The binder covers a largely helical face of a tetratricopeptide repeat protein from Streptomyces, along with the segment at its N-terminus. This surface mixes acidic side chains with patches of aromatic and aliphatic ones. The binder is a nanobody, numbered sequentially along its chain. All structures and outcomes here come from computation, and none from experiment.

Target, possibly one domain of the full protein: MRAGTWRTLGDLQQTVAAFERALALDPANWSLYLDLADVRAEQGDFASAVRLVDQGRGYEPAELSLRAAGAAYRARLTGSPADLSELVELAPDLPNDSYRDLLFDHACAGPALPAELVAAARRVQTG

Starting nanobody: QVQLQESGGGLVQPGGSLRLSCAASGLPDSIKYMGWFRQAPGKEREFVAMIRWKGGSTDYADSVKGRFTISRDNGKNTVYLQMDSLKPEDTAVYYCAALVLPFPYSEYDFAVSSWGQGTQVTVSS

Predicted starting complex, target first:
């Protein structure tokens, strides 16, 4: 991880506003859609998170992080076993451990997911 | 109101060790991570390390990997940075930070909610 650029954004609402401004200046930047989706998910707005990931995938369809986030946020939104299984397949290739944990924590909270499937996913998260 | 108080800075010789502490209070539920940043004279503040509250996964800047270890108190609200094999280029003011999210795929690397006031670390012969 490079020594990064940072900024103080206050709370999630200020973070959303900052990313919305950045996106207005660079609307084809797939990573900004992912970042904003992650903020929306932290606000509990998984429908918006899914929509934003889908927009980012319009620019970079094969990007692993978008595919994984999409699977996680769909699983959280709808409780789809197929989406949780997709996250499980993609997760070993994600390089950032804390981001993997973030996605699994959202996905495994999906409504009506079978307990055995969640347990298996958690084992992958920790393996 | 979020309060972050760093301690443990000081003067140390090259090759030495220091342990920084950050006591946090008033953290809102939106804060999912704590971290350390540093600012050397004439340079921009830069990321050092972070830890996710849930699960405890960690990430480090390349320049400190293998030498620095971030950890947390199991009772939460206190974060530590163990700094070993210190070098003169580690000289900086070290800031504790409360983080909303890391953005590892964006030019905006971090959404920092709150900063501590900093503690000076000086590595000099």
């Amino acid at each position: 991880m490079r020594a990064g650029t940072w900024r103080t954004l206050g709370d999630l609402q200020q973070t959303v506003a900052a990313f919305e401004r950045a996106l207005a200046l660079d609307p084809a930047n797939w990573s900004l859609y992912l970042d904003l989706a992650d903020v929306r998910a932290e606000q509990g707005d998984f429908a918006s998170a899914v929509r934003l990931v889908d927009q980012g995938r319009g620019y970079e369809p094969a990007e692993l992080s978008l595919r994984a986030a999409g699977a996680a946020y769909r699983a959280r939104l709808t409780g789809s076993p197929a989406d949780l299984s997709e996250l499980v397949e993609l997760a070993p290739d994600l390089p950032n451990d804390s981001y993997r944990d973030l996605l699994f924590d959202h996905a495994c909270a999906g409504p009506a997911l079978p307990a055995e499937l969640v347990a298996a996913a958690r084992r992958v998260q920790t393996g | 109101q979020v309060q972050l108080q760093e301690s443990g800075g000081g003067l140390v010789q090259p090759g030495g060790s220091l342990r920084l502490s950050c006591a946090a209070s008033g953290l809102p539920d939106s804060i999912k991570y704590m971290g350390w940043f540093r600012q050397a004279p004439g340079k921009e503040r830069e990321f050092v390390a972070m830890i996710r509250w849930k699960g405890g996964s960690t990430d480090y800047a390349d320049s400190v990997k293998g030498r620095f270890t971030i950890s947390r108190d199991n009772g939460k609200n206190t974060v530590y940075l163990q700094m070993d094999s210190l070098k003169p280029e580690d000289t900086a003011v070290y800031y504790c930070a409360a983080l909303v999210l890391p953005f590892p795929y964006s030019e905006y690397d971090f959404a920092v909610s709150s900063w501590g006031q900093g503690t000076q670390v000086t590595v000099s012969s």

At the start, the binder's CDR3 lies across the target's Phe19, Asp35, Val39 and Tyr99 and forms backbone hydrogen bonds with Thr5 and Leu9. CDR2 meets the target between Asp97 and Asp105, and CDR1 touches the target's Leu12.

## Mutant 1: D109G

The binder's Asp109, in CDR3, forms a backbone-to-backbone hydrogen bond with the target's Thr5. With glycine here, the mutant scores above the starting design, and D109G is carried forward. Gly109 has no steady target contact, so the contacts do not explain the gain. Added flexibility or the removal of a negative charge may help.

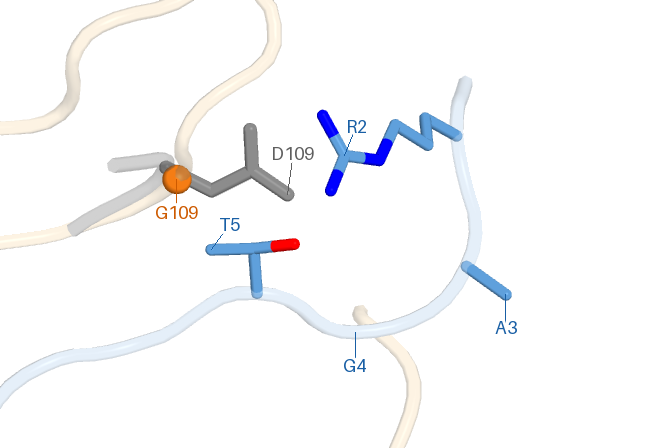
D109G near the target's Arg2 to Thr5, with the old side chain in gray, the new one in orange and target residues in blue. The close-ups each come from a single predicted structure, whose polar contacts are dashed; the text goes by what most predictions agree on, which may be fewer bonds.

## Mutant 2: T58N and V112W

The binder's Thr58, in CDR2, grazes the target's Asp97 and Ser98, while Val112 in CDR3 pairs its backbone with the target's Leu9. The mutant scores far below the best design so far. It has no reliably predicted placement on the target. A bulky tryptophan might disturb the backbone pairing, but either substitution could be responsible.

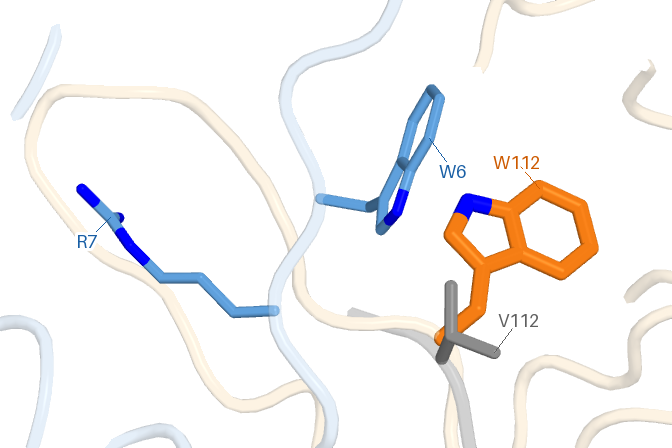
V112W laid onto the earlier design's pose, beside the target's Trp6 and Arg7.

## Mutant 3: D59I

In CDR2, Asp59 hydrogen-bonds to the target's Asn96 and Ser98 and to the backbone of Asp97 and Ser98. Isoleucine leaves the mutant far below the best design so far, and the modelled complex becomes uncertain. A hydrocarbon side chain cannot accept hydrogen bonds, so a polar anchor is probably lost.

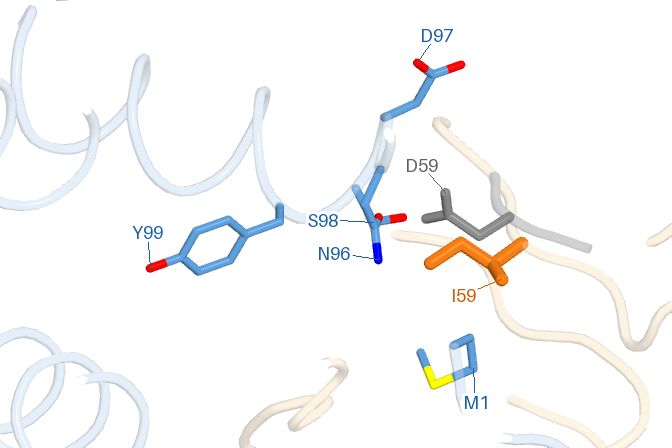
D59I beside the target's Asn96, Asp97, Ser98 and Tyr99.

## Mutant 4: R52K and T58I

The binder's Arg52, in CDR2, rests against the target's Asp101 and Leu102 and forms a salt bridge with Asp105. Thr58 only brushes the target's Asp97 and Ser98. This pair scores below the best design so far. Lys52 forms salt bridges with the target's Asp101 and Asp105 but leaves Leu102, and Ile58 remains peripheral. The binder's Asp59 also loses its bond to the target's Asn96. Charge alone may not replace arginine's broad, flat end, although T58I could equally account for the drop.

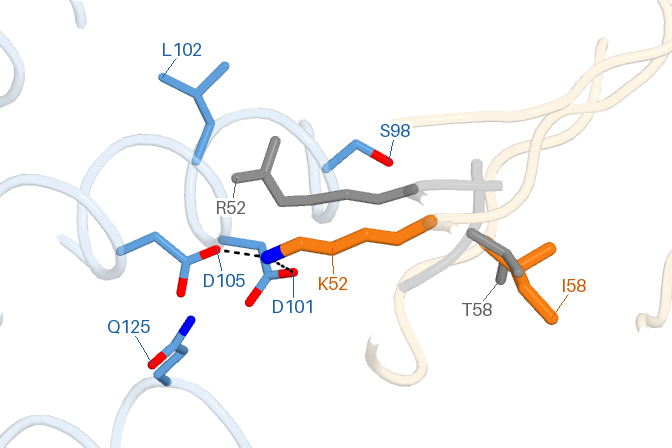
R52K and T58I with the target's Ser98, Asp101, Leu102 and Asp105.

## Mutant 5: F103L

Phe103 in CDR3 packs against the target's Thr15, Phe19, Asp35 and Val39. The leucine mutant scores far below the best design so far. Leu103 still meets the target's Phe19 and Asp35 but no longer Thr15 or Val39, and some CDR2 contacts disappear too. The smaller side chain probably underfills a patch that the ring spans.

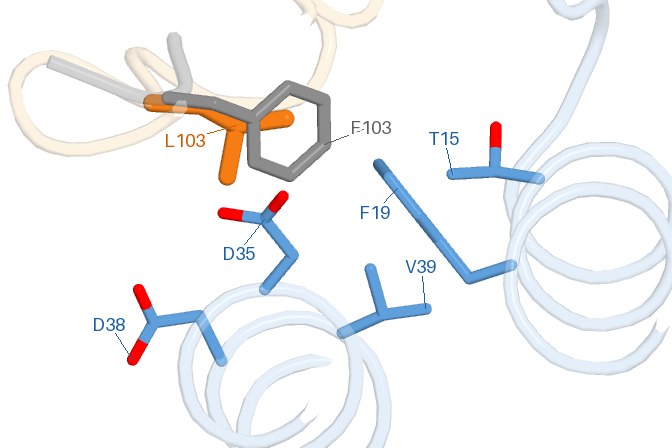
F103L among the target's Thr15, Phe19, Asp35 and Val39.

## Mutant 6: Y33L

Tyr33 in CDR1 makes only glancing contact with the target's Ser98 and Leu102. Replacing it with leucine puts the score far below that of the best design so far. Leu33 just reaches the target's Ser98, and the binder's Asp59 loses its hydrogen bonds to Asn96 and Ser98 on the target. The tyrosine may matter mainly as a support for neighboring binder loops.

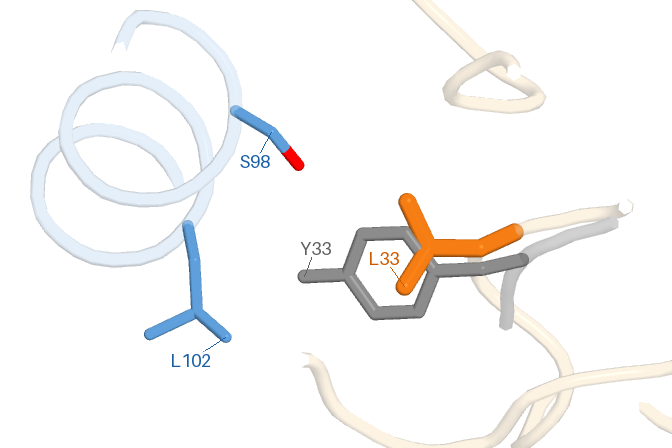
Y33L near the target's Ser98 and Leu102.

## Mutant 7: Y33K and V112T

These substitutions replace the binder's Tyr33, lightly touching the target's Ser98 and Leu102, and Val112, backbone-paired with the target's Leu9. Together they score far below the best design so far, and no dependable pose emerges. Losing the ring at position 33 may be enough, as in mutant 6, but the effect of V112T cannot be separated.

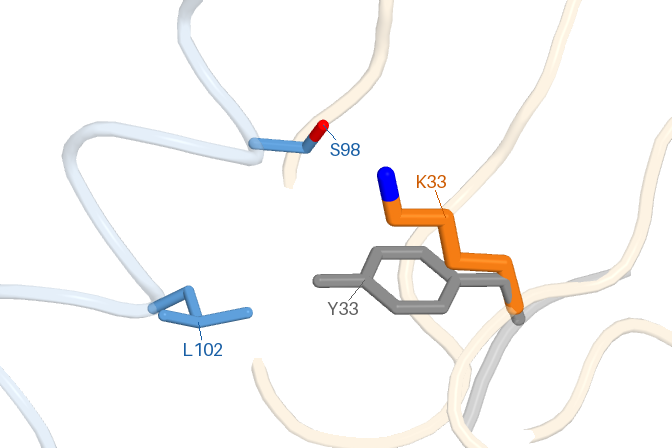
Y33K laid onto the earlier design's pose, near the target's Ser98 and Leu102.

## Mutant 8: Y105V

The binder's Tyr105, in CDR3, lies against the target's Leu34, Ser65 and Tyr99. With valine, the mutant scores below the best design so far. The binder shifts, and Val105 instead meets the target's Trp30 and Ser31, with a backbone hydrogen bond to Asp35. The binder's Phe103 leaves the target's Phe19. Valine seems too short to fill the tyrosine's site.

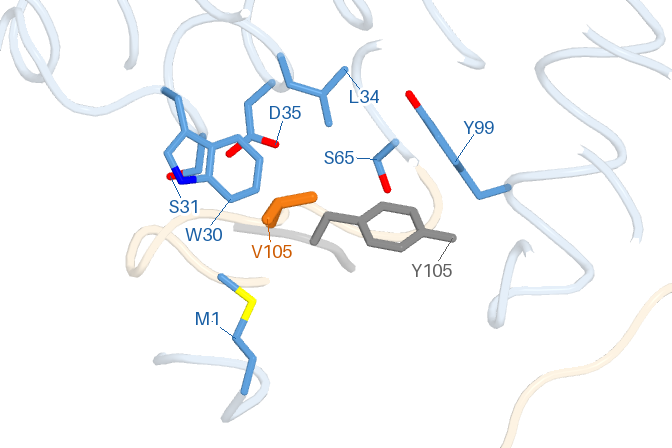
Y105V with the target's Trp30, Ser31, Leu34, Asp35, Ser65 and Tyr99.

## Mutant 9: L101K and Y105I

In CDR3, Leu101 packs against the target's Asp38, Val39 and Glu42, and Tyr105 against Leu34, Ser65 and Tyr99. The double mutant scores below the best design so far. Lys101 forms salt bridges with the target's Asp35 and Asp38, while Ile105, like valine, misses Ser65 and Tyr99. The binder's Phe103 comes away from the target's Phe19, Asp35 and Val39. The new charge pairs apparently do not repay the lost packing, though neither substitution is tested alone.

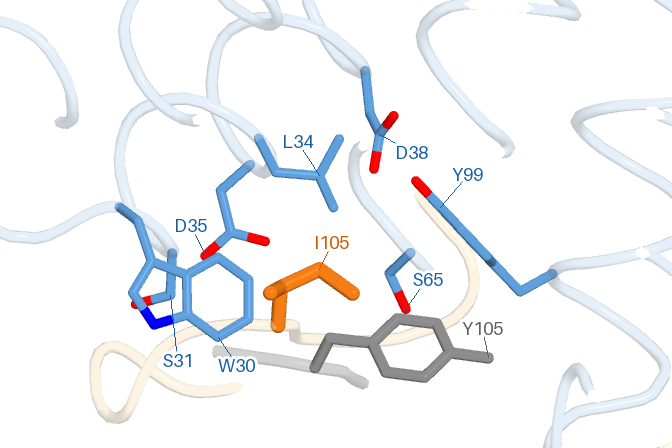
Y105I with the target's Trp30, Ser31, Leu34, Asp35, Ser65 and Tyr99.

## Mutant 10: R52N

Here the binder's Arg52, which contacts the target's Asp101, Leu102 and Asp105, is the only residue replaced. The result scores far below the best design so far. Asn52 scarcely reaches the target's Ser98 and Asp101, and the salt bridge is gone. This acidic stretch of helix appears to need a long, positively charged partner.

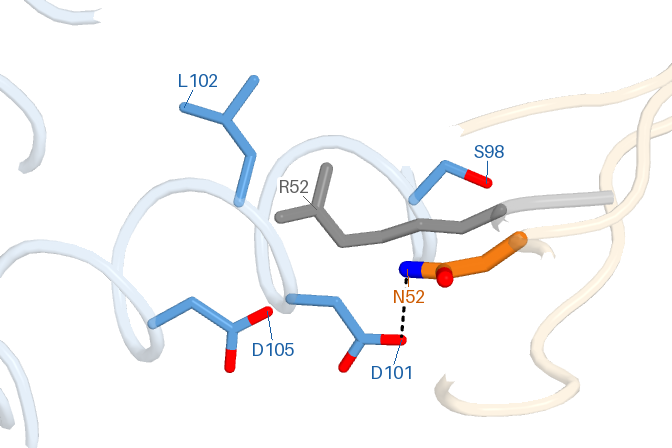
R52N facing the target's Ser98, Asp101, Leu102 and Asp105.

## Mutant 11: S114Y

Ser114, at the end of CDR3, has no steady contact with the target. The tyrosine mutant scores above the best design so far, and S114Y is kept alongside D109G. Tyr114 packs on the target's Gly10 and hydrogen-bonds to its backbone. The pose shifts, bringing the binder's Lys54 against the target's Asp105 and Glu107 into a hydrogen bond with the target's Asn29. The larger side chain probably helps by reaching exposed backbone that serine leaves unused.

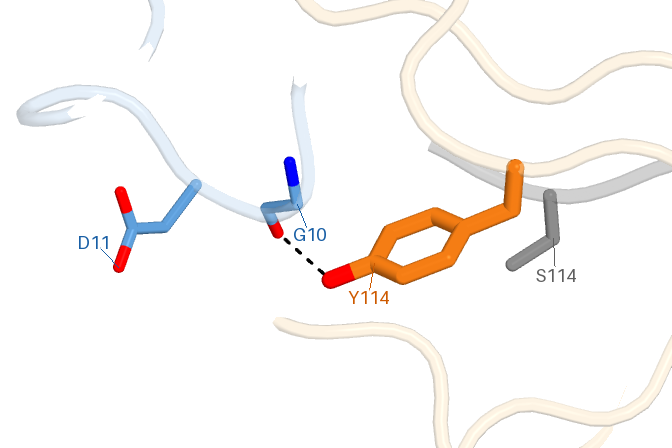
S114Y beside the target's Gly10 and Asp11.

## Mutant 12: R52N and A111V

The binder's Arg52 now packs on the target's Ser98 and Leu102 and retains its salt bridge with Asp105. Ala111 in CDR3 sits against the target's Trp6 and Phe19. This combination scores far below the best design so far. Asn52 has no lasting target contact, and Val111 only skims the target's Phe19. Since R52N alone was very costly earlier, the result says little about A111V.

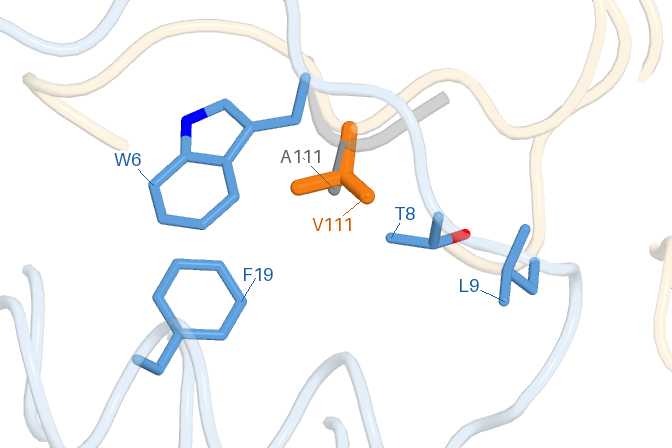
A111V near the target's Trp6, Thr8, Leu9 and Phe19.

## Mutant 13: L101I

The binder's Leu101 lies on the target's Asp38, Val39 and Glu42. Its isomer, isoleucine, scores below the best design so far. Ile101 touches the same residues, so its own contacts do not explain the drop. Branching closer to the backbone may nudge the loop, consistent with the binder's Tyr105 losing contact with the target's Trp30.

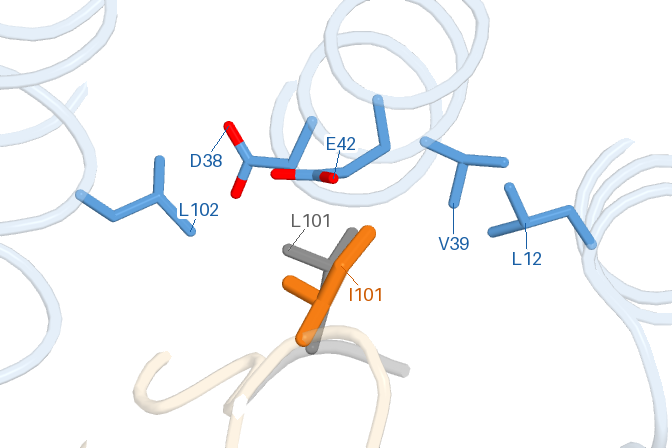
L101I against the target's Asp38, Val39 and Glu42.

## Mutant 14: S106R

Ser106 in CDR3 hydrogen-bonds to the target's Asp35. With arginine in its place, the mutant scores far below the best design so far. Arg106 forms salt bridges with the target's Asp35 and Asp38, but the pose shifts. In CDR2, Arg52 loses its packing on the target's Ser98 and Leu102, and Lys54 leaves the target's Asp105. Making room for the long side chain probably costs more than the charge pairing returns.

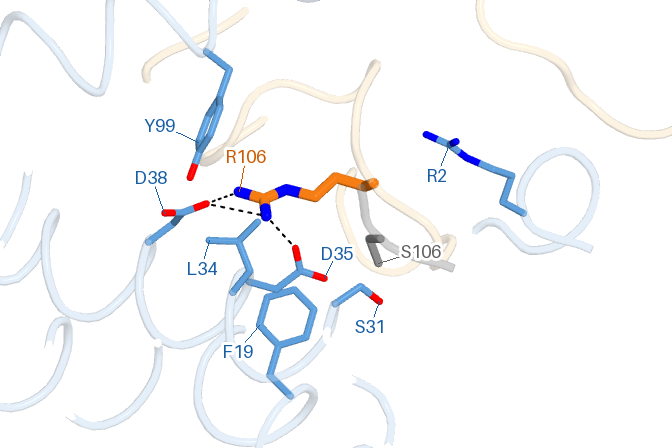
S106R with the target's Ser31, Leu34, Asp35 and Asp38.

## Mutant 15: Y33L

This substitution returns in the design carrying S114Y, where the binder's Tyr33 still grazes the target's Ser98 and Leu102. The mutant scores below the best design so far, by a smaller margin than in mutant 6. Leu33 again only brushes the target's Ser98, and the binder's Ser57 loses its packing there. This time the binder's Asp59 gains a bond to the target's Asn96, so damage to that anchor cannot be the whole explanation. A broader supporting role for the ring remains plausible.

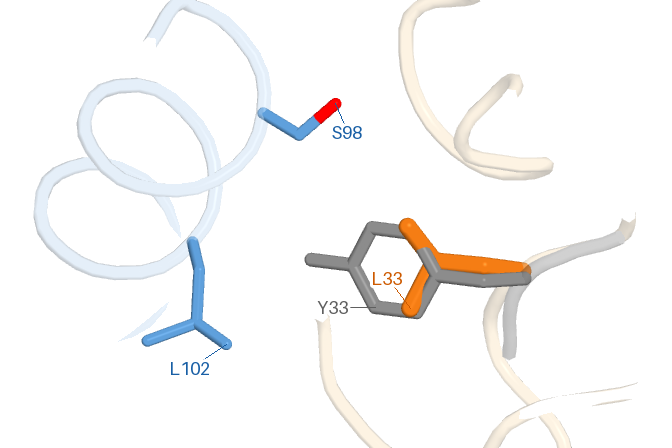
Y33L near the target's Ser98 and Leu102, in the design carrying S114Y.

## Mutant 16: T58N

The binder's Thr58 has only a marginal contact with the target's Asp97. Asparagine here scores far below the best design so far. Asn58 is just as marginal, yet the binder's Arg52 loses its packing on the target's Ser98 and Leu102, and Lys54 leaves the target's Asp105. Threonine favors strand conformations and may hold CDR2 in shape. T58N could therefore also have contributed to the outcome of mutant 2.

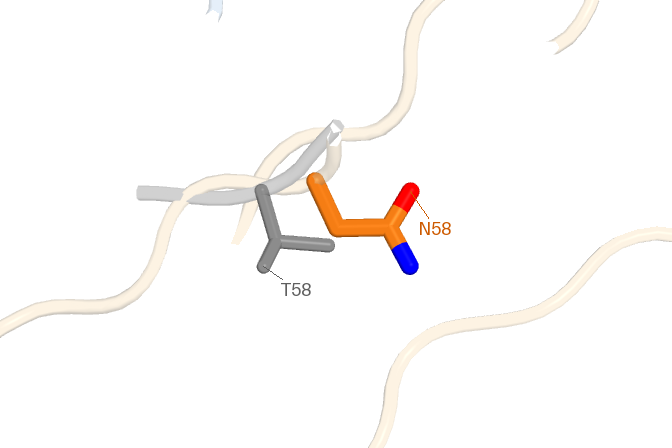
T58N, with no target residue close enough to be drawn.

## Mutant 17: P104S and A111V

In CDR3, Pro104 packs against the target's Asn96 and Tyr99, and Ala111 against Trp6 and Phe19. The mutant scores above the best design so far, and both substitutions are kept. Ser104 hydrogen-bonds to the target's Asp35, and Val111 packs on Leu9. As the pose shifts, the binder's Lys32 meets the target's Glu42 and framework Arg45 forms a backbone hydrogen bond with the target's Trp6, while some CDR2 packing is lost. A freer loop and a larger hydrophobic side chain may both help, but their effects cannot be separated.

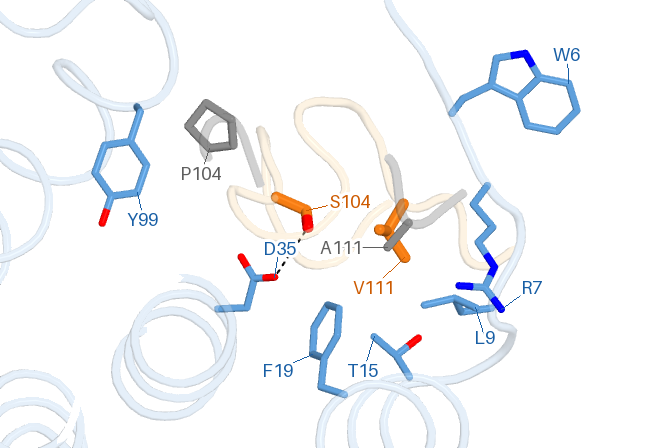
P104S and A111V with the target's Trp6, Leu9, Phe19, Asp35 and Tyr99.

## The resulting design

Mutant 17 is the best design overall. It carries P104S, D109G, A111V and S114Y, scores far above the starting nanobody and has a confidently predicted interface.

Final nanobody: QVQLQESGGGLVQPGGSLRLSCAASGLPDSIKYMGWFRQAPGKEREFVAMIRWKGGSTDYADSVKGRFTISRDNGKNTVYLQMDSLKPEDTAVYYCAALVLPFSYSEYGFVVSYWGQGTQVTVSS

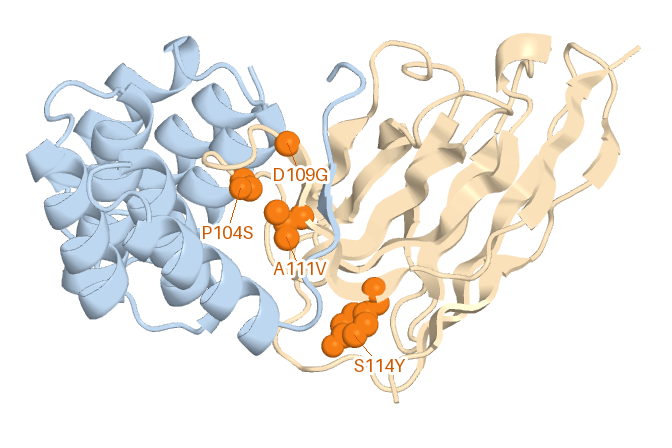
The whole final complex, with the target in pale blue, the binder in pale orange and side chains that differ from the start as orange spheres.

## What the predictions favor

The predictions favor a CDR3 that pairs its backbone with the target's N-terminal strand, as the binder's Phe110 and Val112 do with Thr5, Arg7 and Leu9 on the target. Around this pairing, they favor glycine at binder position 109 and tyrosine at 114, which ends up against the target's Asp11. Valine at 111 is supported only in combination with serine at 104.

On the helices, the target's Asp35 is well served by small hydrogen-bonding residues, the binder's Ser104 and Ser106. The site formed by the target's Trp30, Leu34, Ser65 and Tyr99 suits a large aromatic residue at binder position 105, and the target's Asp38 and Val39 suit leucine at 101. Phenylalanine is preferred to leucine at binder position 103, although that comparison precedes its move to the target's Asn96. In CDR2, the favored anchors are Arg52, finally bridging the target's Glu42 and Asp105, and Asp59, bonded to the target's Ser98.

The predictions argue against shrinking the binder's aromatic residues, removing the polar CDR2 anchors, or replacing Tyr33 and Thr58 merely because they hardly touch the target. They also discourage adding long cationic side chains to CDR3 simply because the surface is acidic: both mutants that do so gain salt bridges but lose packing elsewhere and score lower.